Student: Which surface of the target does this antibody Fv cover?

Tutor: It covers a patch of helices, strands and a loop on a bacterial HTH arsR-type domain-containing protein. All structures and binding outcomes here are computed predictions, not assay results.

Student: The target sequence is: MVQYLSHRLDASFAALSDPTRRGVLEQLGYADASISDLAERFHMTLTGMKKHVSLLEAAGLVTTEKIGRVRICRLGRGMLDTEAAWIEQQRRIWTERFDALDAIVQELKQGDTQ

The starting Fv is: VH: QVQLQESGPGLVKPSETLSLTCTVSGFSIRSADLHWVRQAPGKGLEWLGVIRFAESIRYNTPFTSRLTISVDTSKNQFSLKLSSVTAADTAVYYCARLEAFILEHWGQGTLVTVSS VL: EIVLTQSPDFQSVTPKEKVTITCRASQSVGDNLHWYQQKPDQSPKLLIKHASTLNSGIPSRFSGSGSGTDFTLTINSLEAEDAATYYCQQLSPRGITFGQGTKLEIK

Modelled complex:
Amino acid sequence: MVQYLSHRLDASFAALSDPTRRGVLEQLGYADASISDLAERFHMTLTGMKKHVSLLEAAGLVTTEKIGRVRICRLGRGMLDTEAAWIEQQRRIWTERFDALDAIVQELKQGDTQ
Amino acid sequence: QVQLQESGPGLVKPSETLSLTCTVSGFSIRSADLHWVRQAPGKGLEWLGVIRFAESIRYNTPFTSRLTISVDTSKNQFSLKLSSVTAADTAVYYCARLEAFILEHWGQGTLVTVSS
Amino acid sequence: EIVLTQSPDFQSVTPKEKVTITCRASQSVGDNLHWYQQKPDQSPKLLIKHASTLNSGIPSRFSGSGSGTDFTLTINSLEAEDAATYYCQQLSPRGITFGQGTKLEIK
């Protein structure tokens, strides 16, 4: 269970670490698109865009479907739920840590004035 | 050659249903993102809705109760029906294709007049 | 709904002069803002895509700039054939909206 969750997050964050792949996700938020439409939008070869889309699909961030001669790319249905949950948990932990540190600093300051 | 052409009656009586068909060529309707846009005389462009890849339909909010978009993949056509029309629905109606996130190809447009 | 507000609504212009048309979005559209030219009894014609990219076959006197909420179409050295109505258009997940249009006439 823990190993499976870590592997899934690794794939997602690796896929998201590239500005082109983040841009692809943003554009797919506006409309579904063929891989050739994405290649044109991002000014790259079809082969280059296929590699990006493959990494996004392997991470579950997009899906593809062949319709006739065209491969249509769509946002994945996971909605970044696992990724968002992990980030939000870290934000809560970080906030609690900094709040606890601030409280200690305030206690030390008040002790010094005495 | 990507081409789109609107067709249908030029005159519709009030309270009846406006019905138009867009015939496309140079591409398969199954692989396309296809839109309806209209323009009342002397007015601006108004987006009506979209059918994507012959499956997914979205309507502009003011039209959700009156507008139906449909497709006939065997004829490479998609259609618009607007019910309960009034004089306010008099407009030139365009079909258009979205490509690389842009409405690049438009039909010539067809005027529909709503009048007794 | 994302509202696009163009300015001005109408402008009478002299040939050879520079014309500036603005489009303001009610919320950010990134660079998903496009410009069209429409002459009487014709379909809209794409001029500028993604805020600043000139469409193929469009004269270089046309240019676009901006991102987010504030966008500009510029015509450097206006020609008589540029008399038309100009529209900005956005694409968002909720759909498409157009600006109200800017009509240019030649003096």
């Amino acid at each position: 269970m823990v190993q499976y969750l870590s592997h899934r997050l690794d794939a997602s964050f690796a896929a998201l670490s590239d500005p082109t792949r983040r841009g692809v996700l943003e554009q797919l938020g506006y409309a579904d698109a063929s891989i050739s439409d994405l290649a044109e939008r991002f000014h790259m070869t079809l082969t280059g865009m296929k590699k990006h889309v493959s990494l996004l699909e392997a991470a579950g961030l997009v899906t593809t479907e062949k319709i006739g001669r065209v491969r249509i790319c769509r946002l994945g249905r996971g909605m970044l739920d696992t990724e968002a949950a992990w980030i939000e948990q870290q934000r809560r932990i970080w906030t609690e840590r900094f709040d606890a540190l601030d409280a200690i600093v305030q206690e030390l300051k008040q002790g010094d004035t005495q | 050659q990507v081409q789109l052409q609107e067709s249908g009656p030029g005159l519709v009586k009030p309270s009846e249903t406006l019905s138009l068909t867009c015939t496309v060529s140079g591409f398969s309707i199954r692989s396309a993102d296809l839109h309806w846009v209209r323009q009342a005389p002397g007015k601006g462009l108004e987006w009506l809705g979209v059918i994507r890849f012959a499956e997914s339909i979205r309507y502009n909010t003011p039209f959700t109760s009156r507008l139906t978009i449909s497709v006939d993949t065997s004829k490479n056509q998609f259609s618009l029906k607007l019910s309960s029309v009034t004089a306010a629905d008099t407009a030139v109606y365009y079909c258009a294709r979205l490509e690389a996130f842009i409405l690049e190809h438009w039909g010539q447009g067809t005027l529909v007049t709503v009048s007794s | 709904e994302i509202v696009l507000t163009q300015s001005p609504d109408f402008q009478s212009v002299t040939p050879k002069e520079k014309v500036t048309i603005t489009c303001r979005a009610s919320q950010s559209v990134g660079d998903n803002l496009h410009w069209y030219q429409q002459k009487p009894d014709q379909s809209p014609k794409l001029l500028i895509k993604h805020a600043s990219t000139l469409n193929s076959g469009i004269p270089s006197r046309f240019s676009g700039s901006g991102s987010g909420t504030d966008f500009t179409l510029t015509i450097n050295s206006l020609e008589a054939e540029d008399a038309a109505t100009y529209y900005c258009q956005q694409l968002s997940p909720r759909g498409i909206t157009f600006g109200q249009g800017t009509k240019l006439e030649i003096k």

Binder residues carry HC or LC, for heavy or light chain, and all others are the target's. Numbering is sequential along each chain, and the template is the best design so far.

HC F101 rests against target Q27, A31, A33, L38 and R41, while LC S92 grazes Y30. Is HC F101->H + LC S92->L a stronger predicted binder than the template?

Tutor: No, it is predicted to be far weaker, with no reliable placement on the target. Polar histidine may suit that largely nonpolar nook poorly, but either mutation could be responsible.

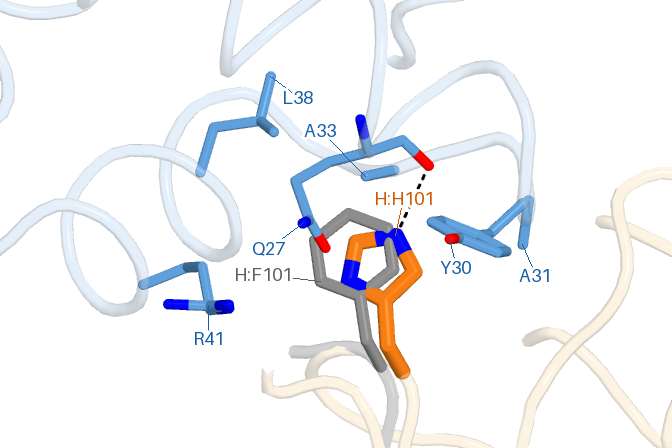
HC F101->H is shown with target Q27, Y30, A31, A33, L38 and R41, the old side chain gray, the new orange and the target blue. Dashes in these pictures mark polar contacts in a single prediction; the description keeps to bonds found in a majority of the models.

Student: HC R52 lies against target A31, and LC N32 hydrogen-bonds to Q27 and touches Y30. Does HC R52->I + LC N32->I weaken or strengthen modelled binding?

Tutor: It greatly weakens modelled binding. Two polar side chains become branched hydrocarbons, but the complex is too uncertain for contacts to explain the loss.

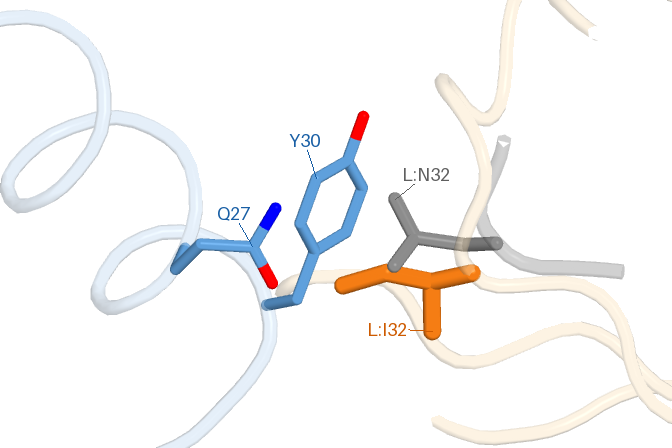
LC N32->I is shown with target Q27 and Y30.

Student: LC L91 leans on target Y30, which LC S92 only brushes. Is LC L91->Y + LC S92->R expected to bind more strongly?

Tutor: No, it is a weaker predicted binder, without a dependable binding geometry. The larger side chains might crowd Y30.

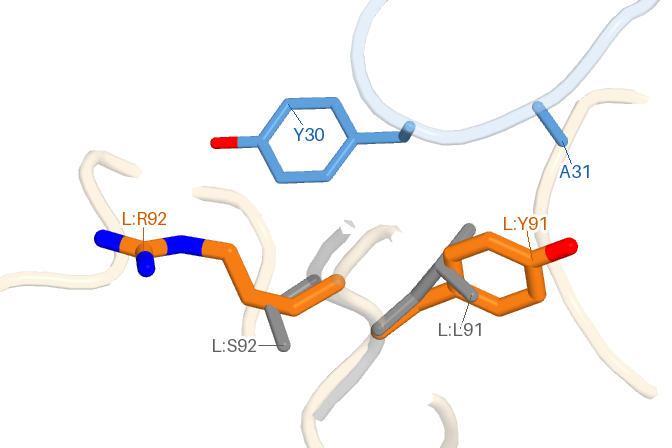
LC L91->Y + LC S92->R is shown with target Y30 and A31.

Student: HC E99 grazes target D37, and HC E104 has no steady partner. Could HC E99->R + HC E104->R boost predicted affinity?

Tutor: Yes, it boosts predicted binding and becomes the template. HC R99 forms salt bridges with D37 and E40, HC R104 pairs with E40, and the HC A100 backbone gains a hydrogen bond to D37. Positive charge probably suits this acidic stretch of helix, though each mutation's share is unknown.

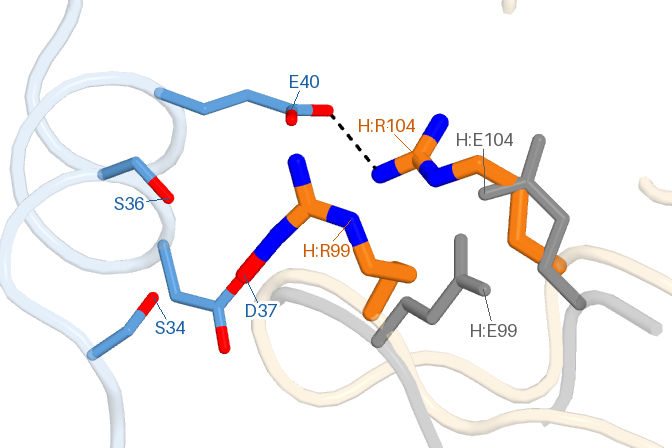
HC E99->R + HC E104->R is shown with target S34, S36, D37 and E40.

Student: HC S31 touches target V70, and HC E55 sits near the likewise negative E65. Does HC S31->A + HC E55->R still hold on as well in the model?

Tutor: Yes, it is predicted to hold even better, and both mutations join the template. HC A31 still touches V70, while HC R55 forms a salt bridge with E65, despite nearing positive R74. Turning repulsion into attraction plausibly helps, but the alanine may contribute too.

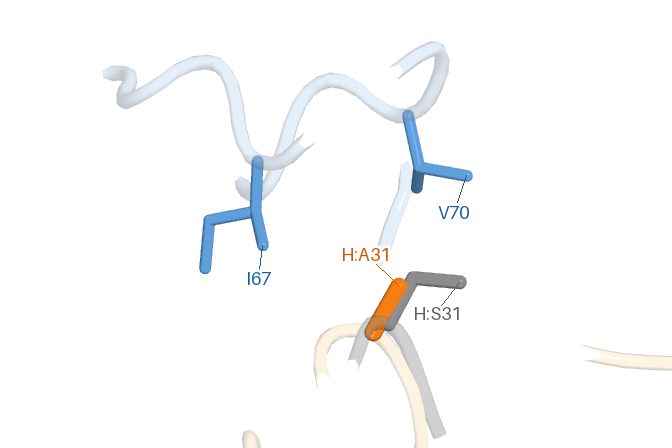
HC S31->A is shown with target I67 and V70.

Student: HC R99 pairs with target D37 and E40, and LC S92 skims Y30. Would swapping the template for HC R99->L + LC S92->T improve our hit?

Tutor: No, the prediction is a large setback. HC L99 loses both salt bridges and only brushes D37, while LC T92 still skims Y30. A bulky hydrocarbon may be unwelcome beside those acids, although its effect is not isolated.

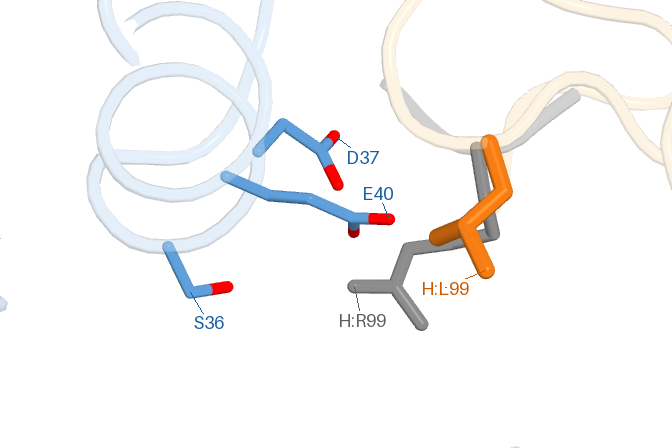
HC R99->L is shown with target S36, D37 and E40.

Student: LC N32 hydrogen-bonds to target Q27 and lies against Y30. Is LC N32->M a stronger predicted binder than the template?

Tutor: No, it is computed to be about equivalent, so the template stays. Methionine keeps the Y30 contact without the Q27 bond, and HC R99 loses its bridge to E40. Neither lost interaction seems indispensable.

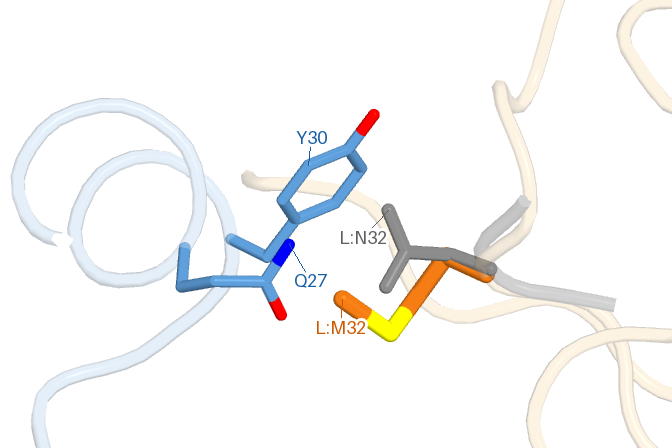
LC N32->M is shown with target Q27 and Y30.

Student: HC A31 touches target V70, while HC A100 meets E40 and bonds to D37 through its backbone. Does HC A31->D + HC A100->S weaken or strengthen predicted binding?

Tutor: It sharply weakens predicted binding. HC D31 keeps V70 and gains a salt bridge with R69, and HC S100 hydrogen-bonds to E40, but the backbone bond to D37 disappears. The new polar contacts may not repay that loss and the cost of shedding water.

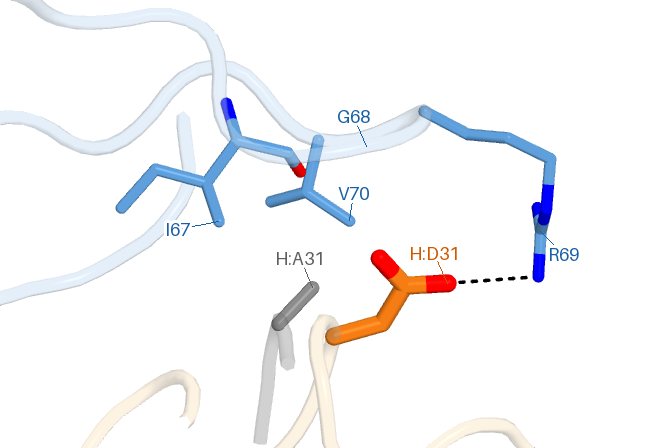
HC A31->D is shown with target I67, G68, R69 and V70.

Student: Back at LC N32, which meets target Q27 and Y30, is LC N32->I alone a stronger binder in the model?

Tutor: No, it is modelled as weaker. Isoleucine touches both residues without a hydrogen bond. Methionine also lacks that bond yet is tolerated, so isoleucine's stiffer, branched shape is the likelier problem.

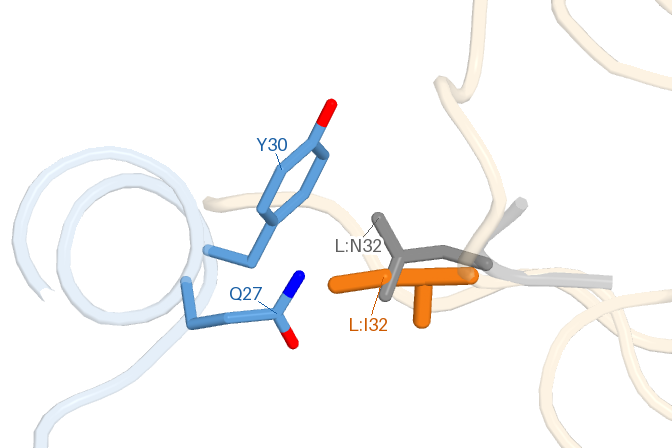
LC N32->I is shown with target Q27 and Y30.

Student: HC A31 rests on target V70, and HC R52 now only brushes target Y30 and A31. Could HC A31->V + HC R52->I boost computed affinity?

Tutor: No, computed binding drops steeply. HC V31 reaches I67 as well as V70, but HC I52 has no steady contact, HC F53 leaves I67, and HC A100 loses its D37 bond. Either mutation might shift the neighbouring loops.

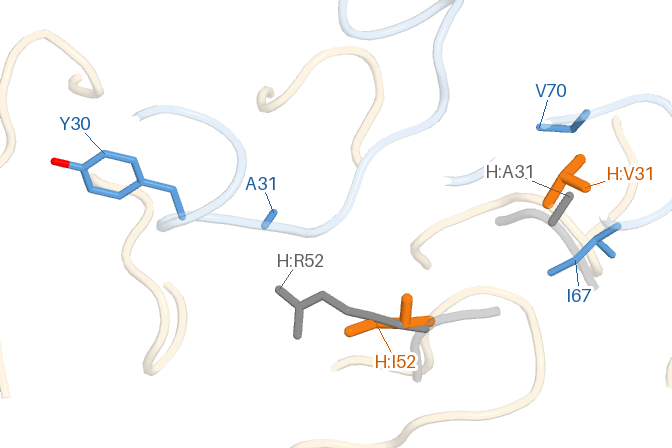
HC A31->V + HC R52->I is shown with target Y30, A31, I67 and V70.

Student: HC F53 lies against target D32, I67 and I72. Is HC F53->T expected to hold on as well as before?

Tutor: Yes, it is expected to hold even better, and it becomes the template. Threonine still touches D32 and I72 and adds hydrogen bonds to D32 and R74. HC R30 gains a salt bridge with E65, HC D33 bonds to the D32 backbone, and HC A31 moves from V70 to I72. A small hydroxyl side chain probably satisfies this polar spot while letting the adjacent loop settle.

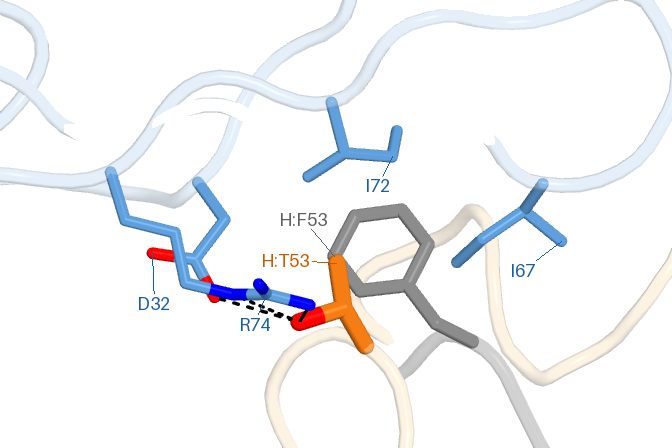
HC F53->T is shown with target D32, I67, I72 and R74.

Student: With HC T53 bonding to target D32 and R74, would switching to HC T53->L improve our hit?

Tutor: No, it is a major predicted setback. Leucine touches I67 and I72 but cannot make those hydrogen bonds, and the new contacts of HC R30, HC A31 and HC D33 vanish. Nonpolar contact seems a poor substitute for that network.

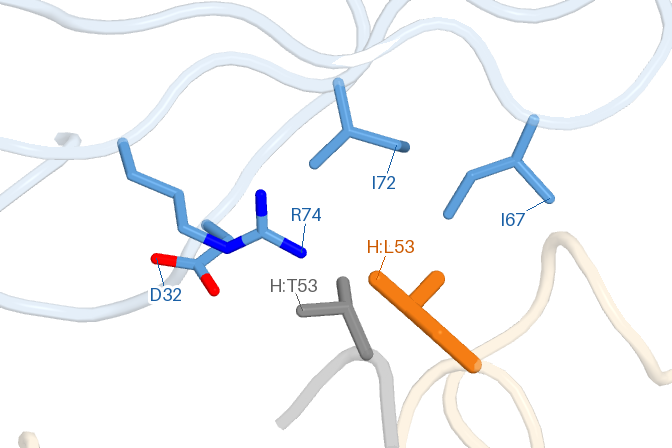
HC T53->L is shown with target D32, I67, I72 and R74.

Student: Replacing that same partner of target D32 and R74, is HC T53->R a stronger predicted binder than the template?

Tutor: No, it is predicted to be much weaker. Arginine forms a salt bridge with D32 and touches I72, but sits near positive R74, and the same neighbouring contacts are lost. Small size apparently matters alongside polarity.

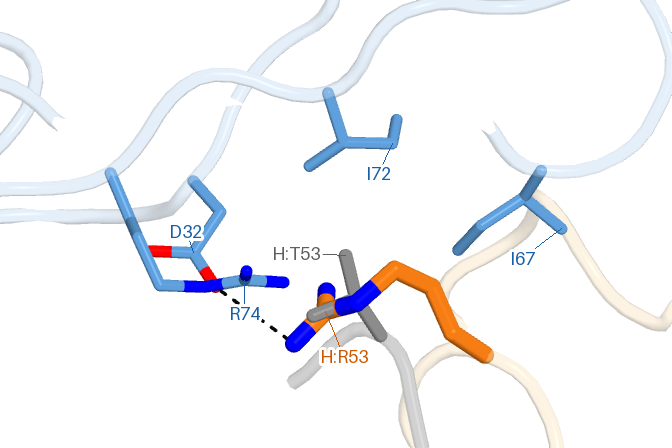
HC T53->R is shown with target D32, I67, I72 and R74.

Student: HC R55 pairs with target E65 and lies along R74, while HC L98 grazes target A31. Does HC R55->N + HC L98->F weaken or strengthen modelled binding?

Tutor: It severely weakens modelled binding. HC F98 presses against target A31, but HC N55 has no steady partner, HC A31 leaves I72, and HC D33 loses its D32 bond. The missing salt bridge, the added bulk or both could be responsible.

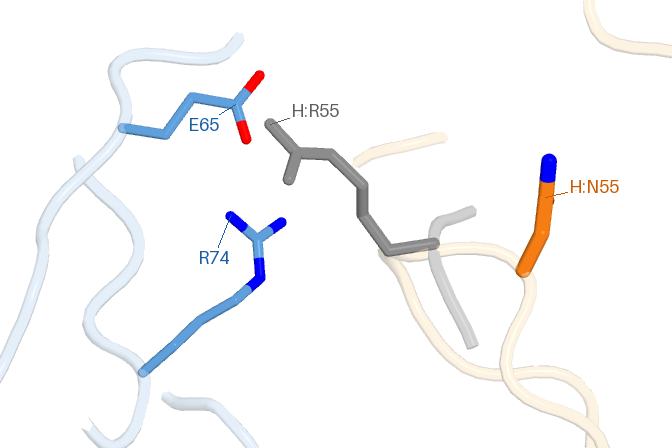
HC R55->N is shown with target E65 and R74.

Student: HC F101 occupies the nook around target L38, and LC H50 touches and hydrogen-bonds to R41. Is HC F101->M + LC H50->Q a stronger predicted binder?

Tutor: No, it is a far weaker one in the model. HC M101 retains only Q27, LC Q50 touches R41 without bonding, and LC N32 loses its Q27 bond. A flexible chain probably cannot cover the surface that a flat ring does, though the glutamine may cost something too.

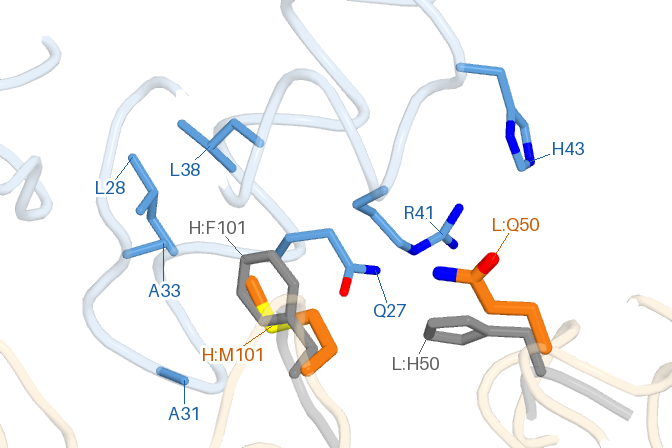
HC F101->M + LC H50->Q is shown with target Q27, A31, A33, L38 and R41.

Student: HC R52 skims target G29, Y30 and D32, and HC R99 bridges to D37 and E40. Could HC R52->F + HC R99->A boost predicted affinity?

Tutor: No, predicted binding stays about level, and the template is unchanged. HC A99 gives up both salt bridges, while HC F52 settles on target A31 and HC D33 against D32. The new packing may offset the loss, or those bridges may matter less than they appear to.

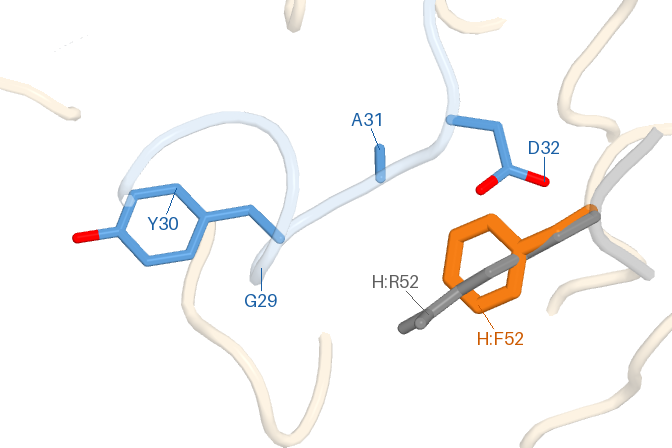
HC R52->F is shown with target G29, Y30, A31 and D32.

Student: HC R52 has those same light contacts, and LC L91 leans on target Y30. Is HC R52->G + LC L91->N expected to hold on as well?

Tutor: No, it is expected to hold less well. HC G52 has no steady contact and LC N91 hardly reaches Y30. LC N32 gains a hydrogen bond to Y30, but HC R30, HC A31 and HC D33 lose contacts. A floppier loop or poorer cover for the tyrosine ring could explain it.

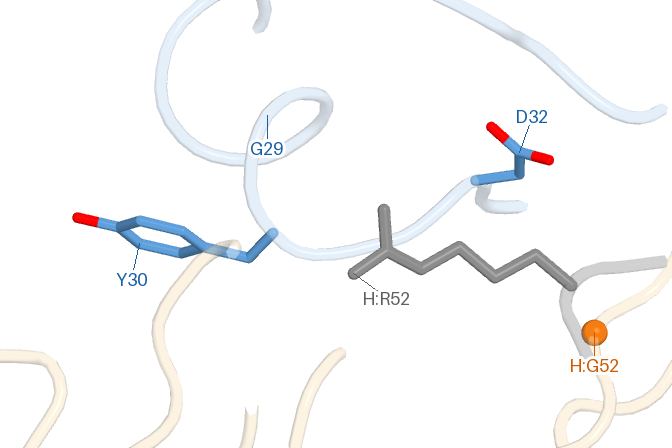
HC R52->G is shown with target G29, Y30 and D32.

Student: HC A100 sits against target D37 and E40, its backbone bonded to D37. Would swapping the template for HC A100->N improve our hit?

Tutor: No, it is a predicted setback. Asparagine keeps the D37 contacts and hydrogen-bonds to E40, but HC R104 loses its salt bridge there. The new side chain may displace a better partner for E40.

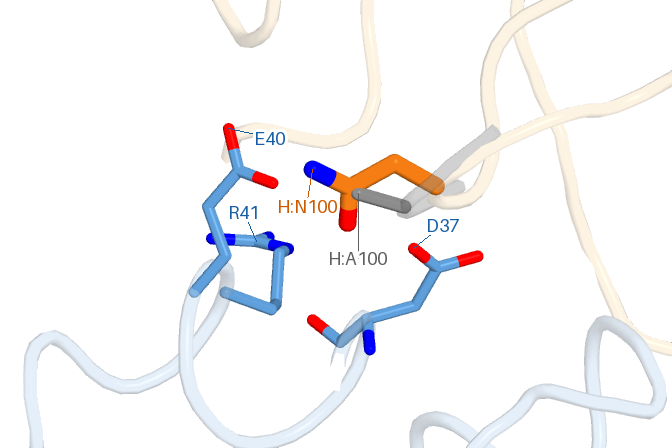
HC A100->N is shown with target D37, E40 and R41.

Student: Which design is best overall?

Tutor: It is HC S31->A + HC F53->T + HC E55->R + HC E99->R + HC E104->R, predicted to bind far better than the start, with a confidently modelled interface.

Its sequence is: VH: QVQLQESGPGLVKPSETLSLTCTVSGFSIRAADLHWVRQAPGKGLEWLGVIRTARSIRYNTPFTSRLTISVDTSKNQFSLKLSSVTAADTAVYYCARLRAFILRHWGQGTLVTVSS VL: EIVLTQSPDFQSVTPKEKVTITCRASQSVGDNLHWYQQKPDQSPKLLIKHASTLNSGIPSRFSGSGSGTDFTLTINSLEAEDAATYYCQQLSPRGITFGQGTKLEIK

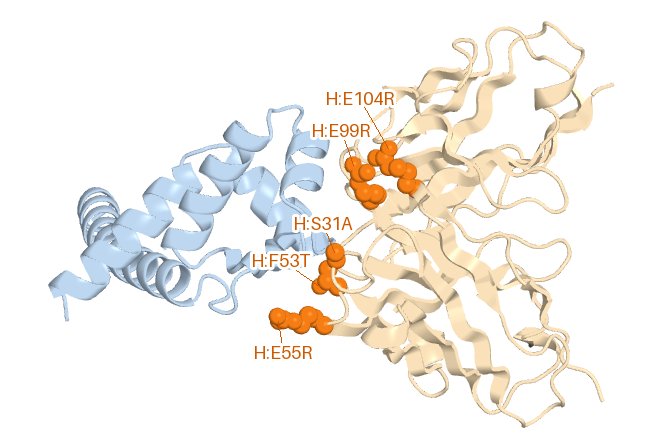
The final complex shows the target in pale blue and the binder in pale orange, with side chains that differ from the start as orange spheres.

Student: What does this target want from a binder?

Tutor: The predictions favor positive charge facing its acids: HC R99 and HC R104 at D37 and E40, and HC R30 and HC R55 at E65. Alanine at HC 99 is nevertheless tolerated alongside phenylalanine at HC 52. The clearest single-position preference is small, hydrogen-bonding threonine at HC 53, by target D32 and R74, over phenylalanine, leucine or arginine.

They also favor alanine at HC 100 and, on evidence from paired mutations, alanine at HC 31, phenylalanine at HC 101 in the nook around L38, LC L91 against Y30 and LC H50 bonded to R41. LC P93 on Y30 and LC D31 paired with R41 add support, though neither is varied. LC 32 accepts asparagine or methionine better than isoleucine.

The predictions argue against bulk at HC 53 and against adding polar contacts at the expense of existing ones, since a variant can gain a salt bridge or hydrogen bond and still fare worse.